Interviewer: A tryptophan stands out on one helix of this site, amid lysines, arginines and hydrophobic side chains. The target is a Roseomonas dephospho-CoA kinase/protein folding accessory domain-containing protein, possibly just one domain of it.

The target sequence: MRLRCLLGTRVGTRGRSRLLGLDDGRVFLVGHDPIWASLYASEERLIRSALQGLLVDVQHFGSTSIPGIRAKPILDLMVGVRCLSIADRFRPLFDGIGYEFQAGRQVPGGAFFAKGMPRTHHLHVVEWNGWKWRQNLAFRDRLRSAPCLARSYEAEKMALASRYPGDRASYTAAKADFIKRSIDASTL

The starting minibinder, 68 residues long: MSAAEQFEEEAESLLENEKYDELVEDLEIALGFLIYLKEQGSEEYESFKKALLKMIDELIEKLEEEKQ

How do they meet?

Designer: Every structure and binding effect here comes from computation, with nothing measured. The binder's first helix lies by the target's Trp131 and a loop carrying Val107 and Pro108. Its second crosses the middle of the site, and its third follows the target helix from Thr172 to Ile183.

Interviewer: Taking that as the parent sequence, what do the binder edits L14Y and E25W do together?

Designer: They are predicted to diminish binding, so neither is kept. In the binder's first helix, Leu14 rests against target Val107 and Pro108, whereas tyrosine retains only Val107. In the second, Glu25 grazes target Lys72, and tryptophan meets Gly62 instead. Either ring may be too bulky.

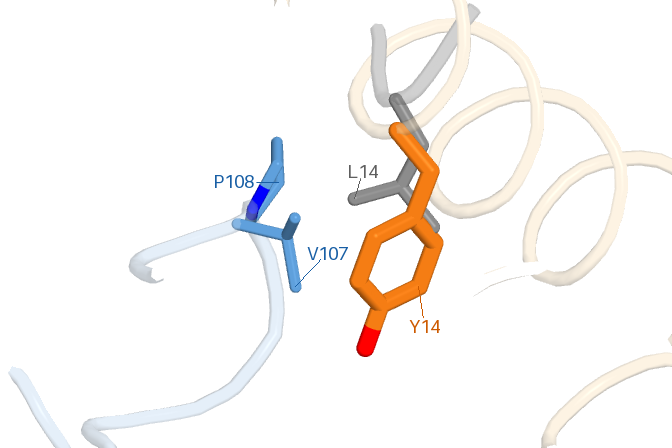
L14Y beside target Val107 and Pro108, with the old side chain gray, the new one orange and target residues blue. Only one of the repeated predictions is pictured each time, with dashes for its possible hydrogen bonds; the text goes by what most predictions agree on, which may be fewer bonds.

Interviewer: What about E10L?

Designer: It is predicted to boost binding, and joins the parent sequence. Glu10, in the binder's first helix, hydrogen-bonds to target Trp131 and forms a salt bridge with Lys132. Leucine gives those up to nestle against Val107 and Trp131. These hydrophobic neighbours probably suit it better than a carboxylate, which is costly to pull out of water.

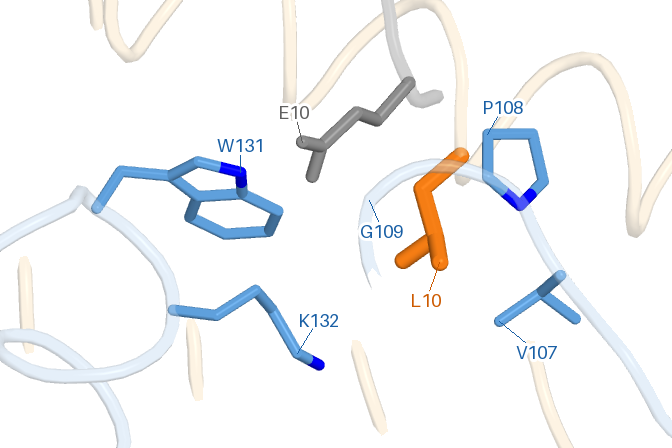
E10L with target Val107, Pro108, Trp131 and Lys132.

Interviewer: And L31V, in the second helix?

Designer: That edit is predicted to be deleterious. Binder Leu31 reaches target Ile179 and Ile183, while the shorter valine reaches only Ile183. Binder Ile56 also loses contact with target Ala176 and Ile179, suggesting that leucine's length supports the surrounding packing. Leucine stays.

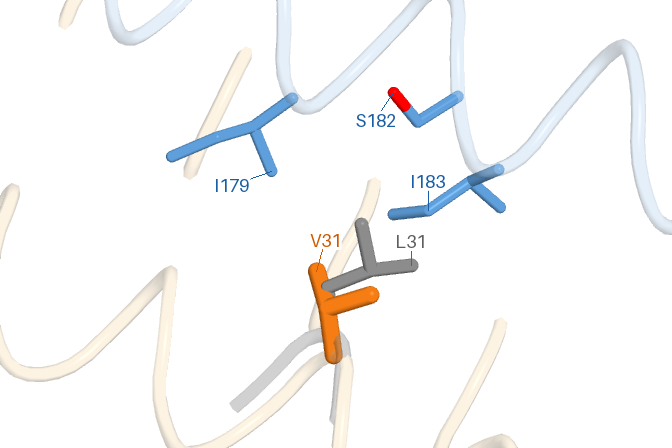
L31V near target Ile179, Ser182 and Ile183.

Interviewer: How does F7L with L37A fare?

Designer: This mutant is predicted to diminish binding greatly, and is dropped. Binder position 7 touches target Trp131 with either side chain, though binder Gln6 loses its hydrogen bond to that tryptophan. Binder position 37 has no lasting target contact before or after. The contacts hardly explain so large an effect; smaller side chains might loosen the binder's own core.

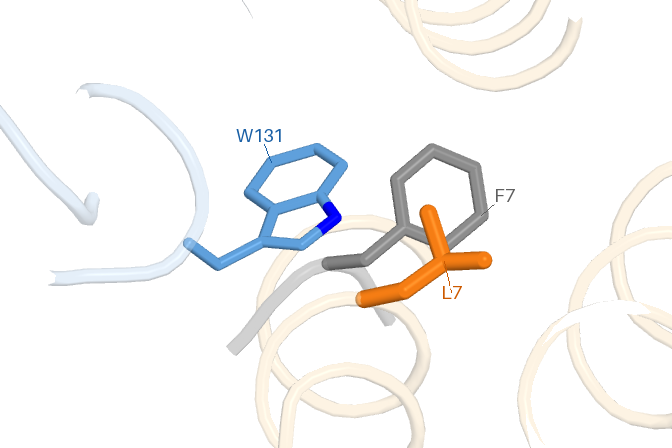
F7L next to target Trp131.

Interviewer: What happens with F33Q?

Designer: It is predicted to be strongly deleterious, so the parent sequence stands. Phe33, in the binder's second helix, lies against target Arg134 and Gln135. Glutamine keeps only Gln135, and the salt bridge from binder Glu44 to target Arg134 disappears too. A hydrophobic group may be better at covering the carbon stems of those polar target residues.

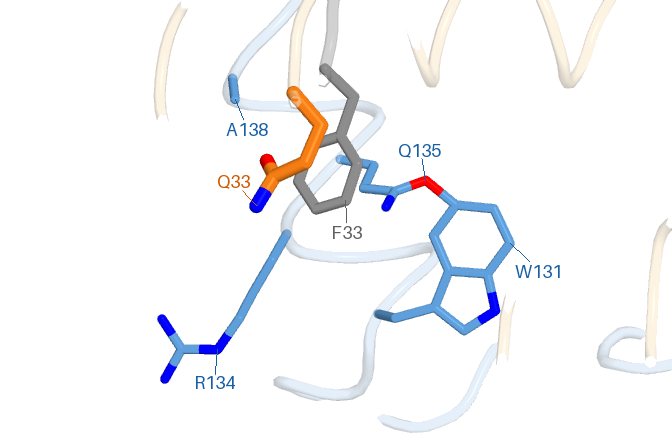
F33Q among target Trp131, Arg134, Gln135 and Ala138.

Interviewer: And Q6Y combined with I60L?

Designer: The pair is predicted to be beneficial, and both carry forward. At binder position 6, tyrosine stays against target Trp131, trading glutamine's hydrogen bond for a broad aromatic surface. In the third helix, Ile60 touches only target Ala176, while leucine also reaches Ala173 and Asp177. Better surface coverage could be the reason, but neither edit can take the credit alone.

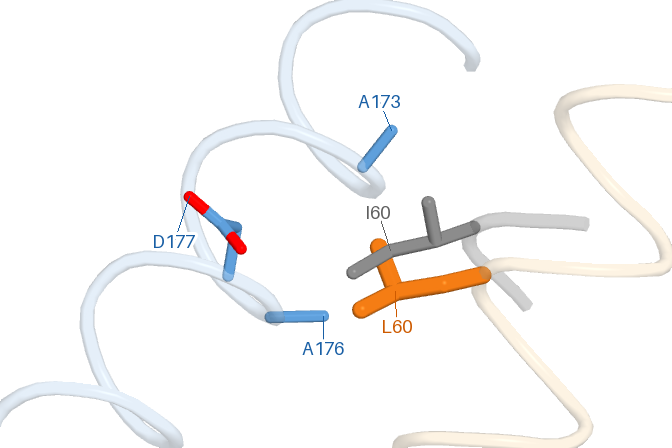
I60L alongside target Ala173, Ala176 and Asp177.

Interviewer: What comes of L23M with F33V?

Designer: They are predicted to diminish binding sharply, and are discarded. In the parent sequence, Leu23 touches target Thr172, and Phe33 now spans target Trp131, Arg134, Gln135 and Ala138. The mutant cannot be placed reliably, so its contacts are unknown. Valine may be too short for that patch and is a poor helix former, though methionine could contribute.

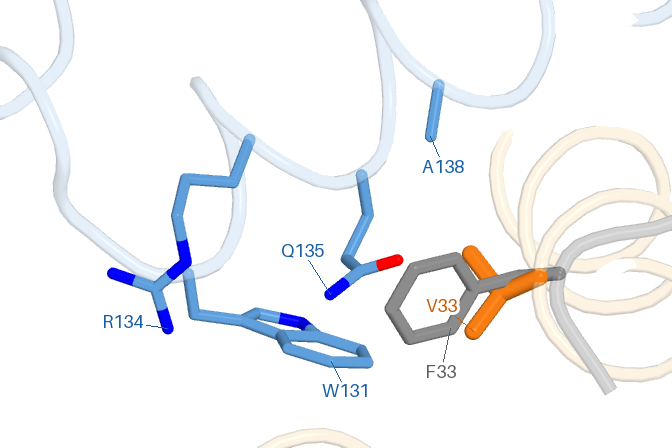
F33V with target Trp131, Arg134, Gln135 and Ala138.

Interviewer: How about K19R and F48Y?

Designer: Together they are predicted to boost binding, and both enter the parent sequence. Lys19, in a binder loop, only skims the target loop from Gly104 to Val107. Arginine rests against target Arg105 and hydrogen-bonds to its backbone, despite their like charges. In the binder's third helix, Tyr48 preserves phenylalanine's contacts with target Trp131 and Gln135 and adds a hydrogen bond to Gln135. Either new bond, or both, may account for the gain.

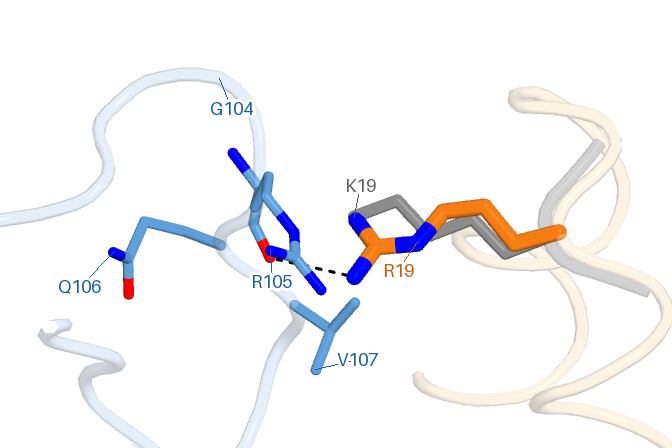
K19R beside target Gly104, Arg105, Gln106 and Val107.

Interviewer: What does L27M with F33L do?

Designer: It is predicted to be neutral, and isn't adopted. In the binder's second helix, Leu27 contacts target Ala176, while methionine merely brushes Ile179. Binder Leu33 keeps target Trp131 and Gln135 but lacks the ring's reach to Arg134 and Ala138. Apparently a sufficiently large hydrophobic side chain can serve there without being aromatic.

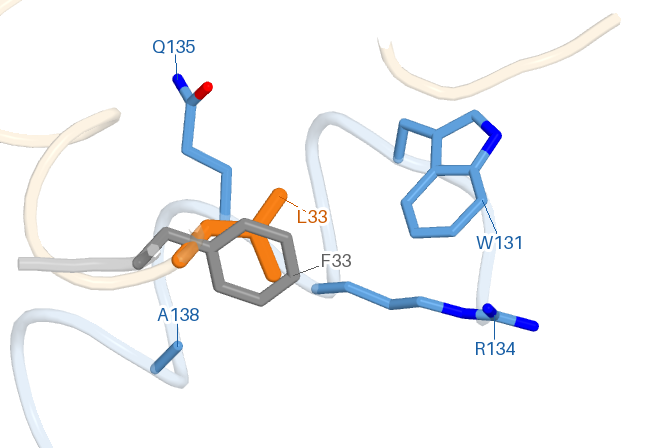
F33L near target Trp131, Arg134, Gln135 and Ala138.

Interviewer: And I56L with L60H, both in the third helix?

Designer: That mutant is predicted to be deleterious, so both are left behind. Binder position 56 keeps its contacts with target Ala176, Ile179 and Lys180. Binder His60, however, scarcely reaches target Asp177, where leucine covers Ala173, Ala176 and Asp177. A polar ring plausibly fits that alanine surface poorly, although the edits aren't separated.

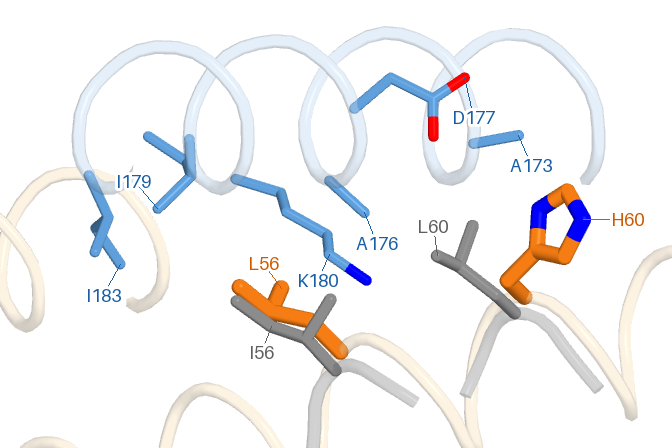
I56L and L60H with target Ala173, Ala176, Asp177, Ile179 and Lys180.

Interviewer: What about E25R plus L27E?

Designer: They are predicted to leave binding about the same, and the parent sequence is unchanged. Binder Glu25 hydrogen-bonds to target Tyr153, whereas arginine finds no stable partner. Binder Glu27 replaces leucine's contact with target Ala176 by glancing approaches to Ala176 and Ile179. Binder Val24 picks up target Lys175 and Ala176, which may compensate.

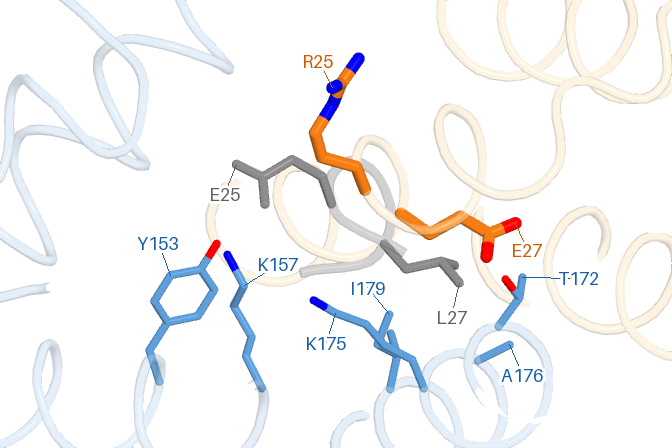
E25R and L27E among target Tyr153, Lys175, Ala176 and Ile179.

Interviewer: How do L34D and Y36R turn out?

Designer: This second-helix pair is predicted to be highly deleterious, and is rejected. Binder Leu34 leans on target Ile183, a contact that aspartate loses. Binder position 36 touches target Ala138 as either tyrosine or arginine. Putting a short, charged side chain by a hydrophobic patch is a likely cost, but losing the aromatic ring may matter too.

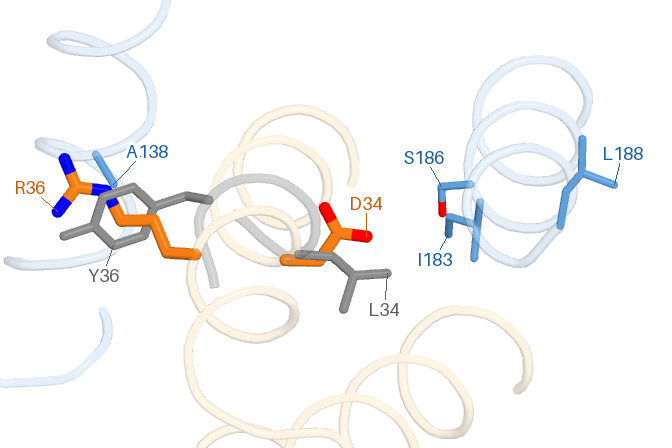
L34D and Y36R with target Ala138, Ile183 and Leu188.

Interviewer: And the histidine edits L23H and Y36H?

Designer: They are predicted to diminish binding, and neither stays. Binder position 23 switches from target Thr172 to Val107, while binder Leu14 makes the opposite switch, suggesting a shifted pose. Binder His36 retains tyrosine's contact with target Ala138. The rearrangement may be unfavorable, but I can't assign it to one edit.

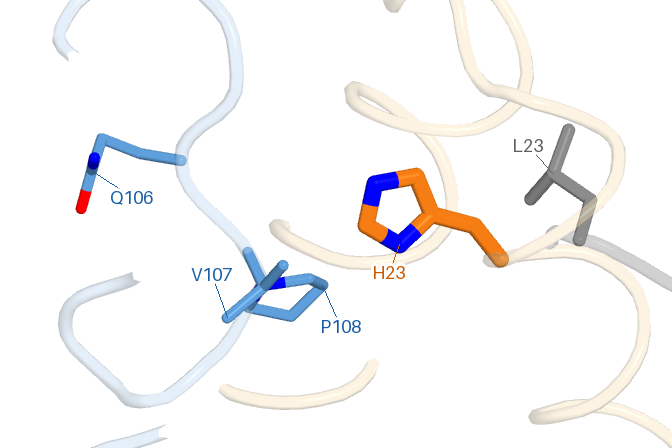
L23H near target Gln106, Val107 and Pro108, with the old binder laid onto the new pose.

Interviewer: What about L27M paired with I29M?

Designer: The combination is predicted to be neutral, and isn't retained. Binder Met27 only skims target Ala176, where leucine sits closely, and Ile179. Binder Ile29 contacts target Gln135 and Phe139; methionine keeps Phe139. Binder Asp26 gains a salt bridge to target Lys132 and a hydrogen bond to Gln135, perhaps offsetting the lost packing.

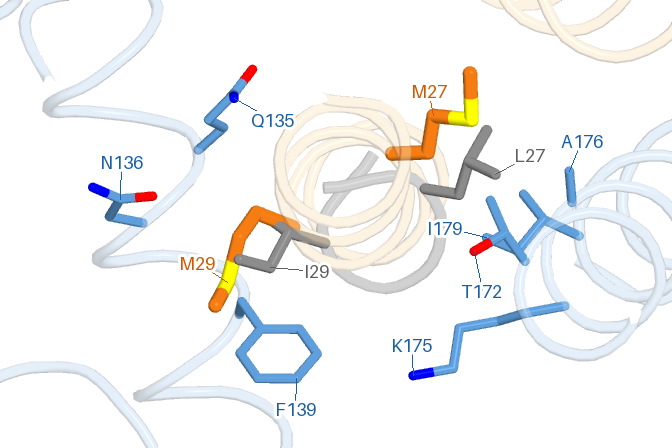
L27M and I29M with target Gln135, Phe139, Ala176 and Ile179.

Interviewer: And L27E by itself?

Designer: It too is predicted to be neutral, so leucine remains. Glutamate loosens the contact with target Ala176 and hardly reaches Ile179, while binder Val24 again gains target Lys175 and Ala176. Since even a charge is tolerated, binder Leu27 seems dispensable. The similar result with E25R added suggests that edit changes little either.

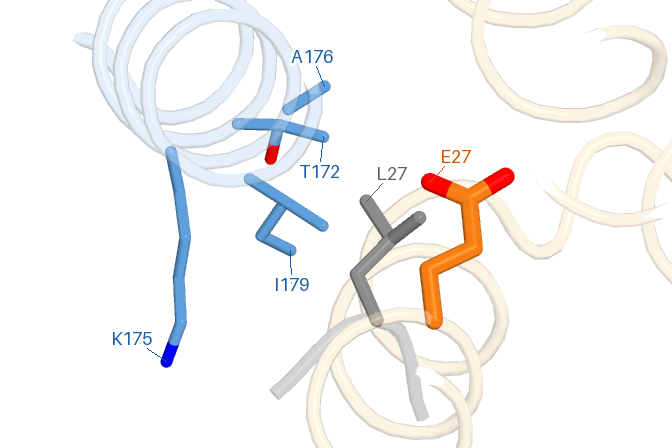
L27E beside target Thr172, Lys175, Ala176 and Ile179.

Interviewer: What does E44W do?

Designer: This edit is predicted to diminish binding, and is set aside. Glu44, in the binder's third helix, forms a salt bridge with target Arg134, whereas tryptophan makes no sustained target contact. With no other edit involved, losing that charge pair is the simplest explanation.

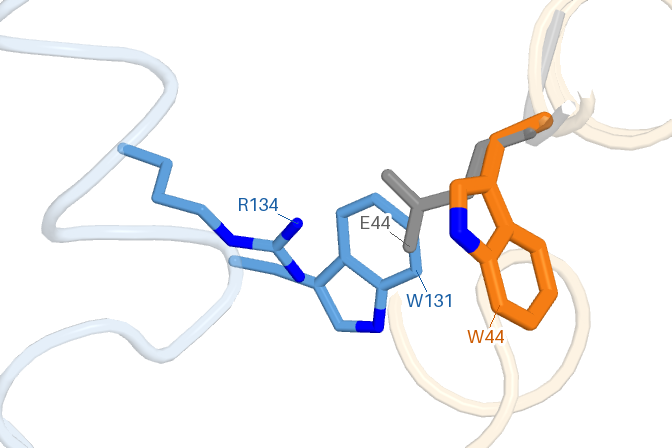
E44W near target Trp131 and Arg134.

Interviewer: How about E9H with I29W?

Designer: The mutant is predicted to be deleterious, and isn't kept. Binder position 9 stays against target Pro108. Binder Trp29 keeps isoleucine's contact with target Phe139, loses Gln135 and extends to Phe61, Gly62 and Asn136. Meanwhile binder Val24 loses target Leu160, and binder Glu25 loses target Tyr153. The large ring may displace its neighbours, though histidine could share the blame.

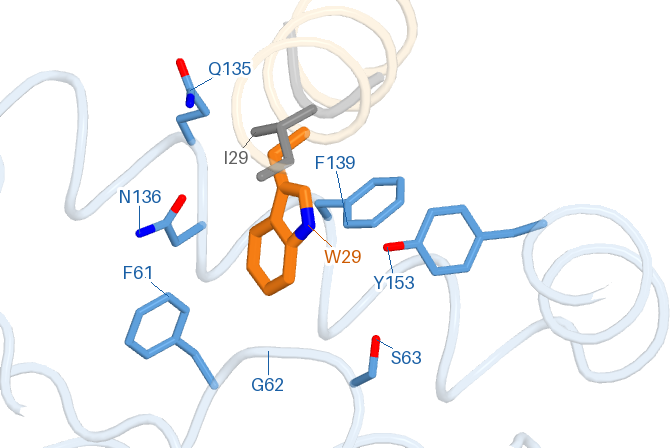
I29W among target Phe61, Gly62, Gln135, Asn136 and Phe139.

Interviewer: Which design comes out best overall?

Designer: The one carrying Q6Y, E10L, K19R, F48Y and I60L. Together these are predicted to boost binding greatly over the start, with a confidently modelled interface.

Its sequence: MSAAEYFEELAESLLENERYDELVEDLEIALGFLIYLKEQGSEEYESYKKALLKMIDELLEKLEEEKQ

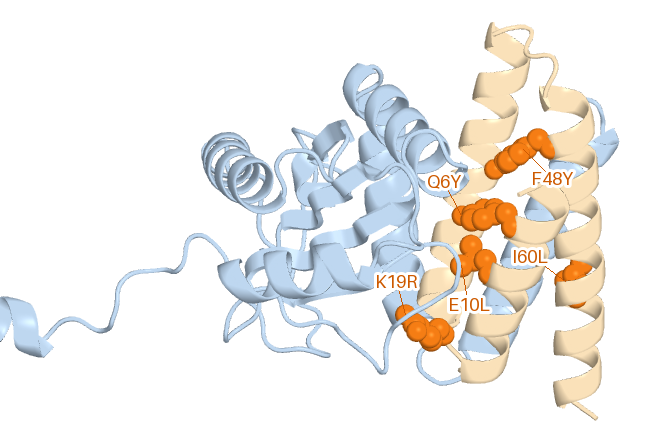
The whole final complex, with the target pale blue, the binder pale orange and side chains that differ from the start as orange spheres.

Interviewer: So what does this target want from a binder?

Designer: The predictions favor hydrophobic cover around target Val107, Trp131 and Gln135. On the binder, that means leucine at 10 and phenylalanine at 33, where leucine also seems acceptable. Tyrosines at 6 and 48 suit this patch, touching target Trp131 and hydrogen-bonding to Gln135 in the final model, though each arrives with another edit.

Along the target helix from Ala173 to Ile183, they favor aliphatic side chains with enough reach: binder Leu31 most clearly, and probably Leu34 and Leu60, alongside Ile56. Among polar contacts, they favor binder Glu44 opposite target Arg134, and possibly binder Arg19 at the backbone of target Arg105. Binder position 27 is permissive, while 25 appears to accept arginine and 29 methionine.

They argue against shortening binder Leu31, putting glutamine at 33 or replacing Glu44 with tryptophan. Paired edits add less certain warnings against valine at 33, aspartate at 34, histidine at 23 or 60, bulky rings at 14, 25 or 29, replacing Tyr36, and shrinking Phe7 and Leu37 together.